# Tuning an antibody Fv against a Sporosarcina DUF1878 protein

The starting design is an antibody Fv that sits against a mostly helical surface of its target, a DUF1878 family protein from Sporosarcina. All structures and binding effects described here are computed rather than measured.

Target sequence: MNSNELFKMINQCVDELDFITARKYMEDNIELVKTHKHRLQRNAQDLFEFVLNSDGRRLTQSEIKVLHAINDYAVHFNIRSFKLMVKEHAGLVSREDTLTYLNQDARALLESMHIVSPIEE

Starting design: VH: QVQLVQSGAEVKKPGSSVKVSCKASGGTFNNFDINWVRQAPGQGLEWMGGIFPFNGNTNYAQKFQGRVTITADKSTSTAYMELSSLRSEDTAVYYCARRPGPGWDHPSALDVWGQGTTVTVSS VL: QSVLTQPPSASGTPGQRVTISCSGSSSIMDYLMINWYQQLPGTAPKLLIYDNNKRPSGVPDRFSGSKSGTSASLAISGLQSEDEADYYCAAKDYFNSRWVFGGGIKLTVL

The predicted pose of the binder on its target:
Amino acid sequence: MNSNELFKMINQCVDELDFITARKYMEDNIELVKTHKHRLQRNAQDLFEFVLNSDGRRLTQSEIKVLHAINDYAVHFNIRSFKLMVKEHAGLVSREDTLTYLNQDARALLESMHIVSPIEE
Amino acid sequence: QVQLVQSGAEVKKPGSSVKVSCKASGGTFNNFDINWVRQAPGQGLEWMGGIFPFNGNTNYAQKFQGRVTITADKSTSTAYMELSSLRSEDTAVYYCARRPGPGWDHPSALDVWGQGTTVTVSS
Amino acid sequence: QSVLTQPPSASGTPGQRVTISCSGSSSIMDYLMINWYQQLPGTAPKLLIYDNNKRPSGVPDRFSGSKSGTSASLAISGLQSEDEADYYCAAKDYFNSRWVFGGGIKLTVL
């Protein structure tokens, strides 16, 4: 896969909320993506910062409010707003420590859309 | 400005039901998250349940599951709370209160409250 | 046990600064956005503070909120006799889809 195809595939995966596949492409090509980070769209750059920064950090107040909104949209079946919020905050949603803050409705919706891997509790 | 006006005081016998109304004026009622909170004499605030009138989705506190029913009539901008199998310990002031709606940019708060409805359960 | 815990009472004198507390576990306090409600005798609760530290329009700036570690606080500066009321901390628990309230604290102004 040439670099143009790689970045197109990563951006398309993020647009389709396929963060599992997007992360795999990033992780498998981490130095190439790191060098040409500007070729990622904004929300794909957020996901890549998560890939680079595997050490969990304390969630900010703003990040907590995003998780609250995601939970809220899931419970209210507001699928459009749920998808938009998840797309805008791909890096946050992909953190393993963040998934423990998402309620059952939100986690089930993310898993059924193949956005994140199921987590064992 | 959003206002919530509740139905008047009620006196009920044990084993009966009560249905309290909460009429909204101002704002877009369908987008409100309407919640019911009660307060027994000399006691604190206790959440009972809520409804999102847009789609009718409800959630209830476990303590009241099976005894409480919350509904909304979008055409009259009115929410209702019905509590069945009344006991003397259900004597309280019942409040409706709204959260402005789901979303990132809305307060996570009950920012408008009704005046309260006193329900007295006595034999 | 209650998710949010408050002492039953507090007191102060006019002009004083008083602090009203609300506590929970560290993980709960990190996750929740704390609201504060004032309930004057015989009236419905009124929102004073939301999102830990924000004031709605019409609430005087002598009311302020903060949250740190296991505790949230409401501070009232320049205490006035009309501040004598019950004060509740509360939050929407988006994980369990419920509202949680502290037990309330009766503030007496001497």

Binder residues are labelled heavy or light, and numbering runs sequentially along each chain instead of following an antibody scheme.

Light M33 rests against target Q61, I64 and K65, and light D51 forms a salt bridge with that lysine. Light Y31 lies against target H68 and Y101 and hydrogen-bonds to N71. In CDR-L3, light Y94 meets target H68 and D72, while light F95 covers target Y101, L102 and N103. Heavy R99 pairs with target D72, heavy F52 leans on target H76, and heavy W104 reaches target K65, V66 and M85.

Each design is built from and compared with the reference, meaning the best design so far. The starting design is the first reference.

## 1. Heavy N55T

Is heavy N55T a predicted upgrade over the reference for binding?

Result: No, it is a sideways move, and the reference stays. Heavy N55, in CDR-H2, hydrogen-bonds to the backbone of target H76, whereas the shorter threonine only grazes that residue. The bond therefore seems to contribute little, as is common where water can serve as an alternative partner.

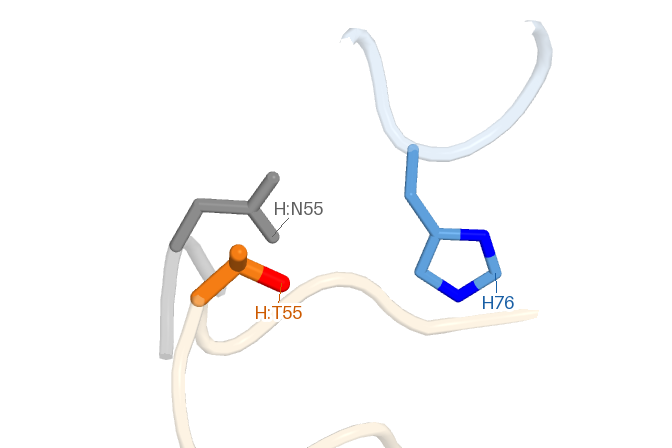
Heavy N55T beside target H76, with the old side chain gray, the new one orange and the target blue. Throughout, dashed lines are the polar contacts of just the one model drawn; a bond that most other predictions lack is treated as absent in the text.

## 2. Light F95L

Is the light F95L design predicted to bind the target more tightly than the reference does?

Result: Yes, more tightly, and it becomes the reference. Leucine keeps this CDR-L3 position against target Y101 and L102 but gives up the contact with N103. Elsewhere, heavy P102 leaves target Y73. Lost contacts do not explain a gain, although a smaller hydrophobic side chain may fit this patch more comfortably than a ring.

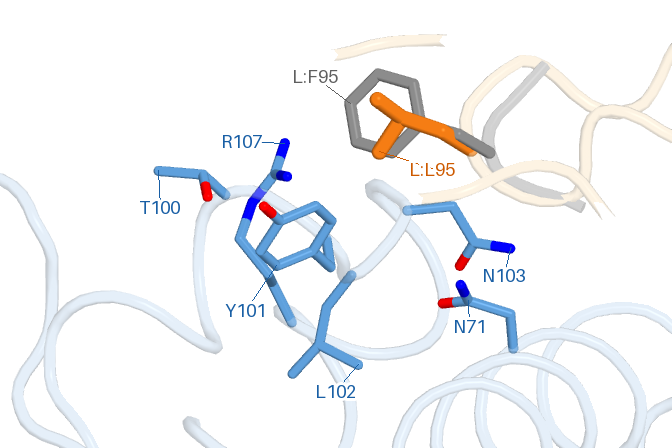
Light F95L with target Y101, L102, N103 and their neighbours.

## 3. Light Y31W

Say we put light Y31W into the binder. Is the prediction a gain, a loss or no real change in binding?

Result: A large loss, so the mutation is dropped. In CDR-L1, tryptophan keeps the backbone hydrogen bond with target H68 and the contact with Y101, and it reaches I64 and L67. However, the tyrosine's bond to target N71 and its packing against H68 disappear. The pose shifts and light M33 also leaves target H68, suggesting that this reference accommodates the larger ring poorly.

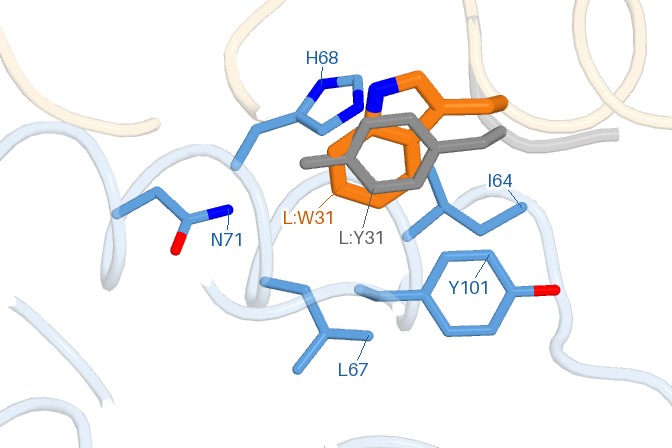
Light Y31W among target I64, L67, H68, N71 and Y101.

## 4. Heavy W104E

In which direction does heavy W104E push predicted binding?

Result: Nowhere; it stays about level, and the reference is unchanged. The CDR-H3 tryptophan lies against target K65, V66 and M85 and has a backbone hydrogen bond with Y73. Glutamate retains only the M85 contact. Nearby residues may compensate, since heavy P102 settles onto target D72 and Y73 and heavy H106 gains a backbone hydrogen bond with target K65.

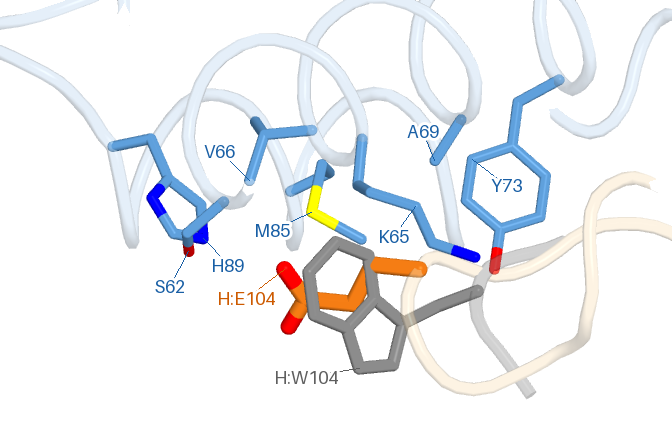
Heavy W104E with target residues including K65, V66, Y73 and M85.

## 5. Light Y31W + light Y94T

Is light Y31W + light Y94T expected to give the target a stronger partner than the reference?

Result: No, a far weaker one, and the pair is not kept. In the reference, both tyrosines engage target H68 and N71, with light Y94 also reaching target D72 and N103. The new design cannot be placed reliably, so its contacts are unknown. Light Y31W already does badly alone on this reference, which leaves the threonine's share unclear.

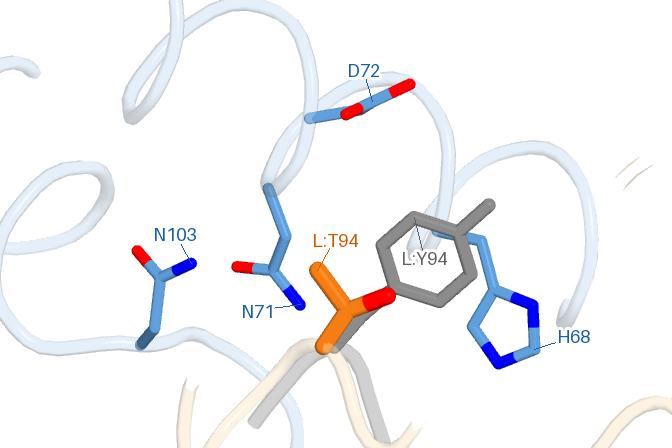
Light Y94T from the double mutant, laid onto the reference pose beside target H68, N71, D72 and N103.

## 6. Heavy N59R

Is heavy N59R an upgrade over the reference for modelled binding?

Result: No, it is a downgrade and is set aside. Heavy N59, in CDR-H2, has no consistent contact with the target. Arginine forms a salt bridge with target E16, outside the original site, and the binder adopts a different pose. The new charge pair apparently does not make up for the changed arrangement.

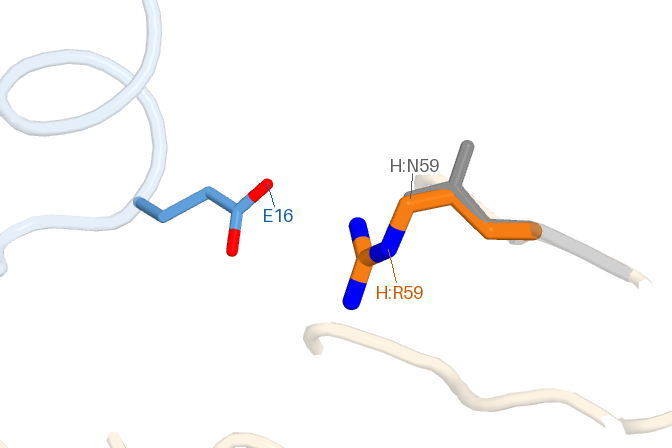
Heavy N59R near target E16, with the reference binder laid onto the new pose.

## 7. Light M33G

Does the light M33G design hold the target more tightly than the reference in the prediction?

Result: No, far less tightly, so methionine stays. Light M33 stretches from CDR-L1 across target Q61, I64, K65 and H68, along one face of a helix. Glycine makes no lasting contact, and the pose changes. Removing the side chain probably takes away a hydrophobic support and may also loosen the loop.

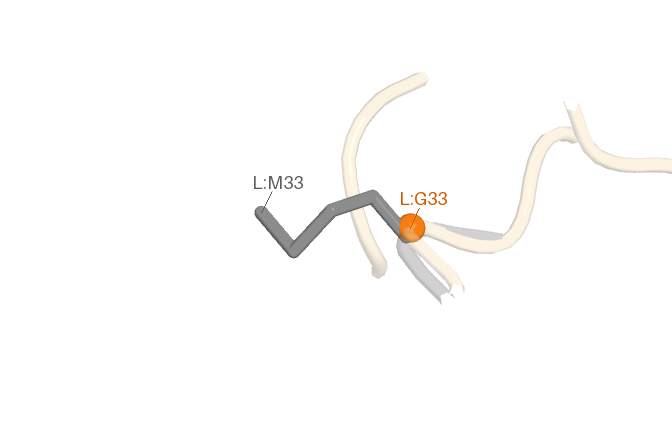
Light M33G, with the reference binder laid onto the new pose.

## 8. Light Y31K

Suppose the binder carries light Y31K. Should we expect a gain, a loss or no real change in binding?

Result: A large predicted loss, and the reference stands. Light Y31 fits against target H68 and Y101 and hydrogen-bonds to N71, while the lysine design yields no dependable pose. A flexible, charged side chain is plausibly a poor substitute for a flat ring beside two aromatic target residues.

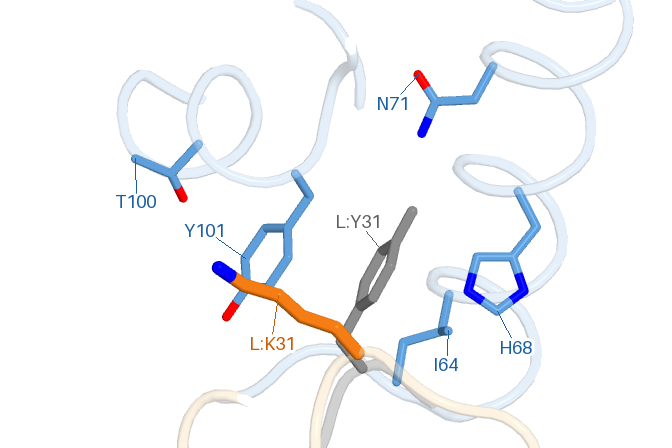
Light Y31K laid onto the reference pose, near target I64, H68, N71 and Y101.

## 9. Light D51S

Which way does light D51S move computed binding?

Result: Sharply downward, so aspartate stays. Light D51, in CDR-L2, forms a salt bridge with target K65 that neutral serine cannot make. No trustworthy pose emerges for comparison, but the missing negative charge is a likely cause, especially as the positive light K54 also lies near that target lysine.

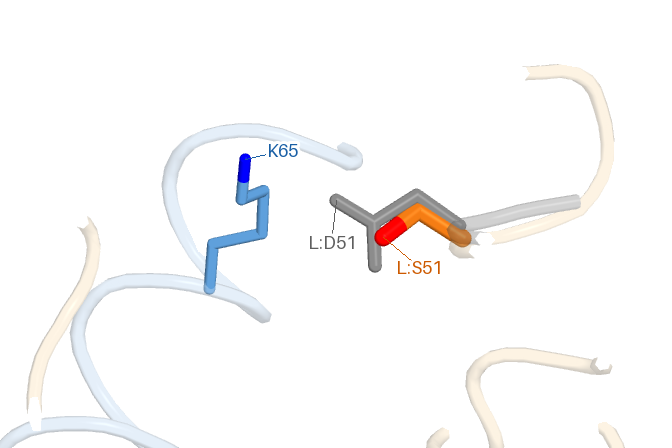
Light D51S laid onto the reference pose beside target K65.

## 10. Light K92Y

Does light K92Y give the target a stronger predicted partner than the reference?

Result: Yes, a stronger partner, and the reference now carries light F95L + light K92Y. The CDR-L3 lysine has no persistent target contact, and tyrosine only brushes target D72. Elsewhere, heavy P102 trades target H76 for D72 and Y73, heavy N57 loses its bond to the target V75 backbone, and heavy W104 leaves target V66. With so little direct contact, the benefit may be indirect, perhaps through support of the neighbouring loops.

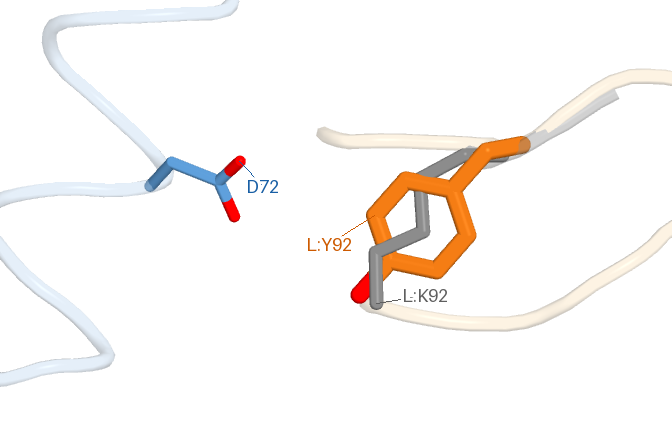
Light K92Y next to target D72.

## 11. Heavy D33A + light L95K

Is heavy D33A + light L95K an upgrade in predicted binding?

Result: No, it is a steep downgrade, and neither mutation is kept. Heavy D33, in CDR-H1, hydrogen-bonds to target H76 while sitting near the like-charged target D72. Light L95 covers target Y101 and L102. Alanine would remove both the repulsion and the bond, and lysine would bring charge to a hydrophobic contact. The design has no reliable pose, and either mutation or both could be responsible.

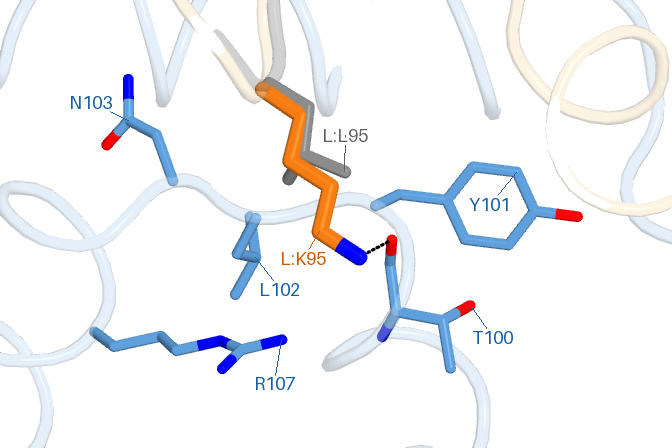
Light L95K from the double mutant, with target Y101, L102, N103 and R107.

## 12. Heavy F52L

Is the heavy F52L design modelled to bind more tightly than the reference?

Result: No, less tightly, so phenylalanine remains in CDR-H2. Leucine still touches target H76 and adds V75, while heavy P102 regains target H76. However, hydrogen bonds from heavy D33 to target H76 and from light Y31 to target N71 are lost. The ring may help maintain that geometry, and easing the repulsion between heavy D33 and target D72 apparently does not compensate.

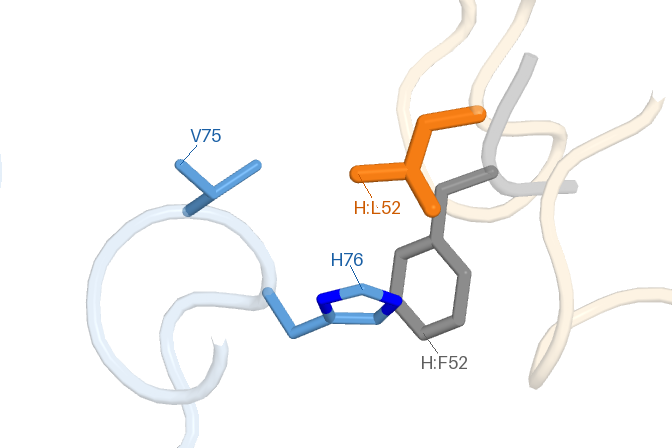
Heavy F52L beside target V75 and H76.

## 13. Heavy N55D + light D51G

Say we introduce heavy N55D + light D51G. Gain, loss or no real change in computed binding?

Result: A large loss, and the pair is discarded. Heavy N55 only skims target V75, H76 and F77 in this reference, whereas light D51 holds the salt bridge with target K65. The new pose is too uncertain to interpret. Design 9 makes the lost salt bridge the leading suspect, but a contribution from heavy N55D cannot be excluded.

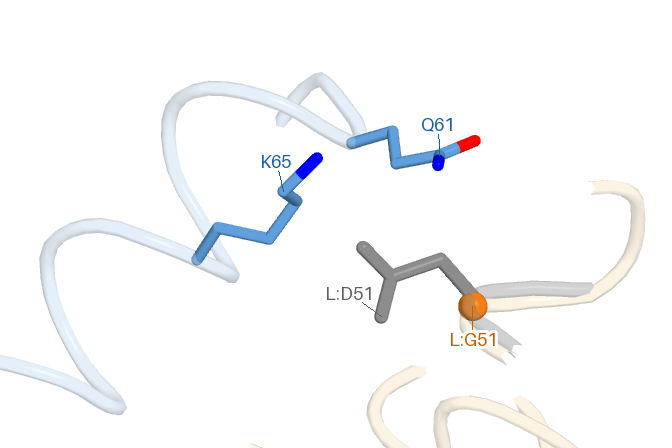
Light D51G from the double mutant, laid onto the reference pose near target Q61 and K65.

## 14. Light Y94T

In which direction is light Y94T expected to push binding?

Result: Nowhere much, so the reference keeps its tyrosine. That ring lies against target H68, N71 and D72. Threonine gives up D72 but stays against H68 and N71, hydrogen-bonds to both, and retains the backbone bond with target N103. Meanwhile, light Y31 loses its bond to target N71 and light M33 leaves target I64. The gains and losses appear to cancel.

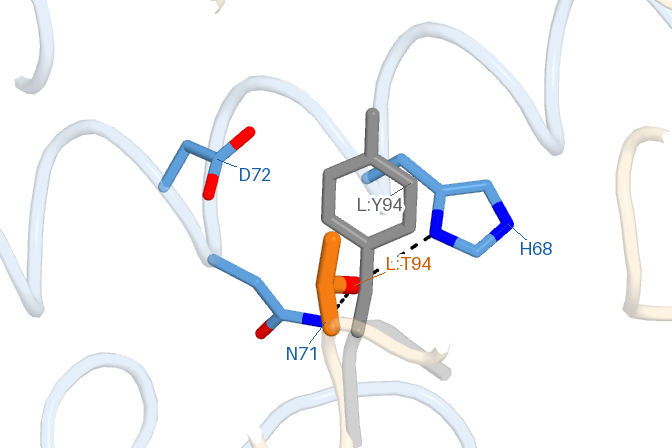
Light Y94T with target H68, N71 and D72.

## 15. Light L95Y

Would light L95Y give the target a stronger partner than the reference, as modelled?

Result: No, a weaker one, and leucine stays. Tyrosine keeps the contacts with target Y101 and L102 and adds N103, much like the original phenylalanine. The contacts alone do not explain the decline, but both rings fare worse than leucine, suggesting a preference for a compact aliphatic shape.

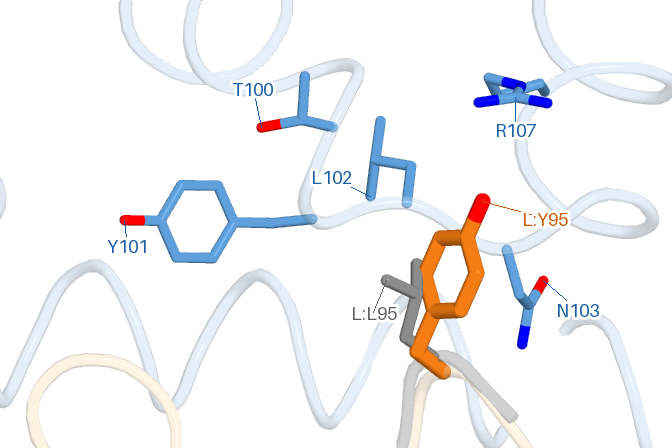
Light L95Y near target T100, Y101, L102, N103 and R107.

## 16. Light Y31W + light Y94T

Is light Y31W + light Y94T a predicted upgrade over the reference for binding?

Result: Yes, it is an upgrade, and it becomes the reference. Light W31 keeps the tyrosine's contacts with target H68 and Y101 and extends onto the hydrophobic I64 and L67. It makes no hydrogen bond to target N71, but light T94 bonds to both N71 and H68. Light D30, N52 and K67 gain hydrogen bonds with target Q61, while light M33 withdraws from target Q61, I64 and H68.

The same pair does very badly in design 5, which differs only in lacking light K92Y, so its effect depends on that background. Since light Y94T alone is neutral in design 14, the tryptophan appears to tip the balance. Whether it also needs the threonine is untested.

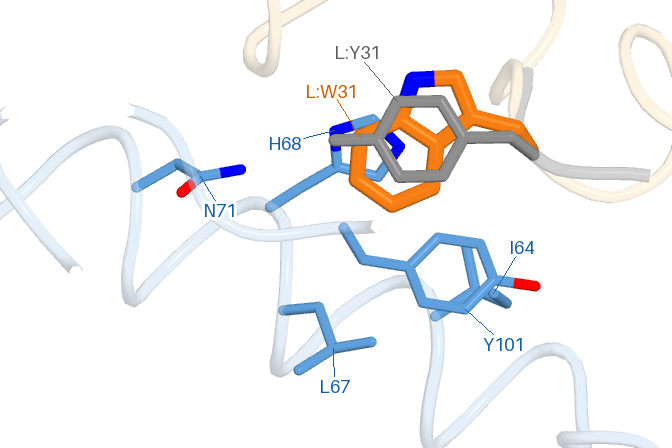
Light Y31W from the double mutant, among target I64, L67, H68, N71 and Y101.

## The final design and what the target wants

Design 16 is the best overall and is predicted to bind far better than the start. It carries light Y31W + light K92Y + light Y94T + light F95L, with the heavy chain unchanged.

Final design: VH: QVQLVQSGAEVKKPGSSVKVSCKASGGTFNNFDINWVRQAPGQGLEWMGGIFPFNGNTNYAQKFQGRVTITADKSTSTAYMELSSLRSEDTAVYYCARRPGPGWDHPSALDVWGQGTTVTVSS VL: QSVLTQPPSASGTPGQRVTISCSGSSSIMDWLMINWYQQLPGTAPKLLIYDNNKRPSGVPDRFSGSKSGTSASLAISGLQSEDEADYYCAAYDTLNSRWVFGGGIKLTVL

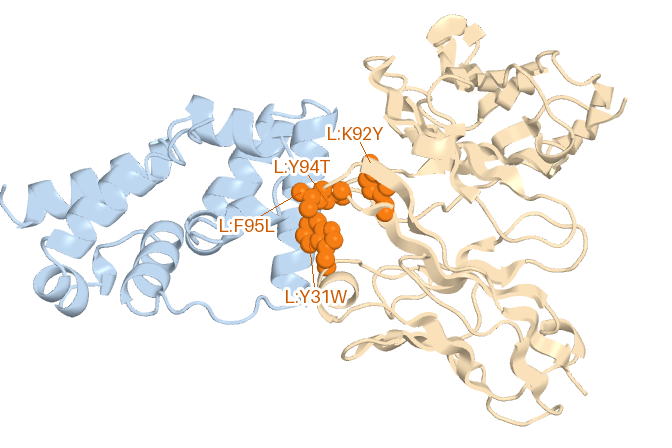
The whole final complex, with the target pale blue, the binder pale orange and the side chains that differ from the start as orange spheres.

The predictions favor a binder that covers the target helix around H68 and the adjacent Y101 patch. Light 31 suits an aromatic ring, with tryptophan favored only in the design that also has light Y92 and light T94. Light 94 accepts tyrosine or, alongside light Y92, a threonine that hydrogen-bonds to target H68 and N71. Light 92 does better with tyrosine than lysine despite little direct contact, and light 95 does best with leucine against target Y101 and L102.

Around this core, the predictions favor keeping the negative charge of light D51 opposite target K65, a substantial hydrophobic side chain at light 33, and the ring of heavy F52 against target H76. Heavy R99 pairs with target D72 in both the starting and final designs, though its importance is untested. Heavy 55 and heavy 104 look more tolerant, accepting threonine and glutamate respectively.

The changes to avoid are lysine at light 31, glycine at light 33, loss of the acid at light 51, aromatic rings at light 95, leucine at heavy 52 and arginine at heavy 59. Lysine at light 95 and alanine at heavy 33 are disfavored together, though neither is tested alone.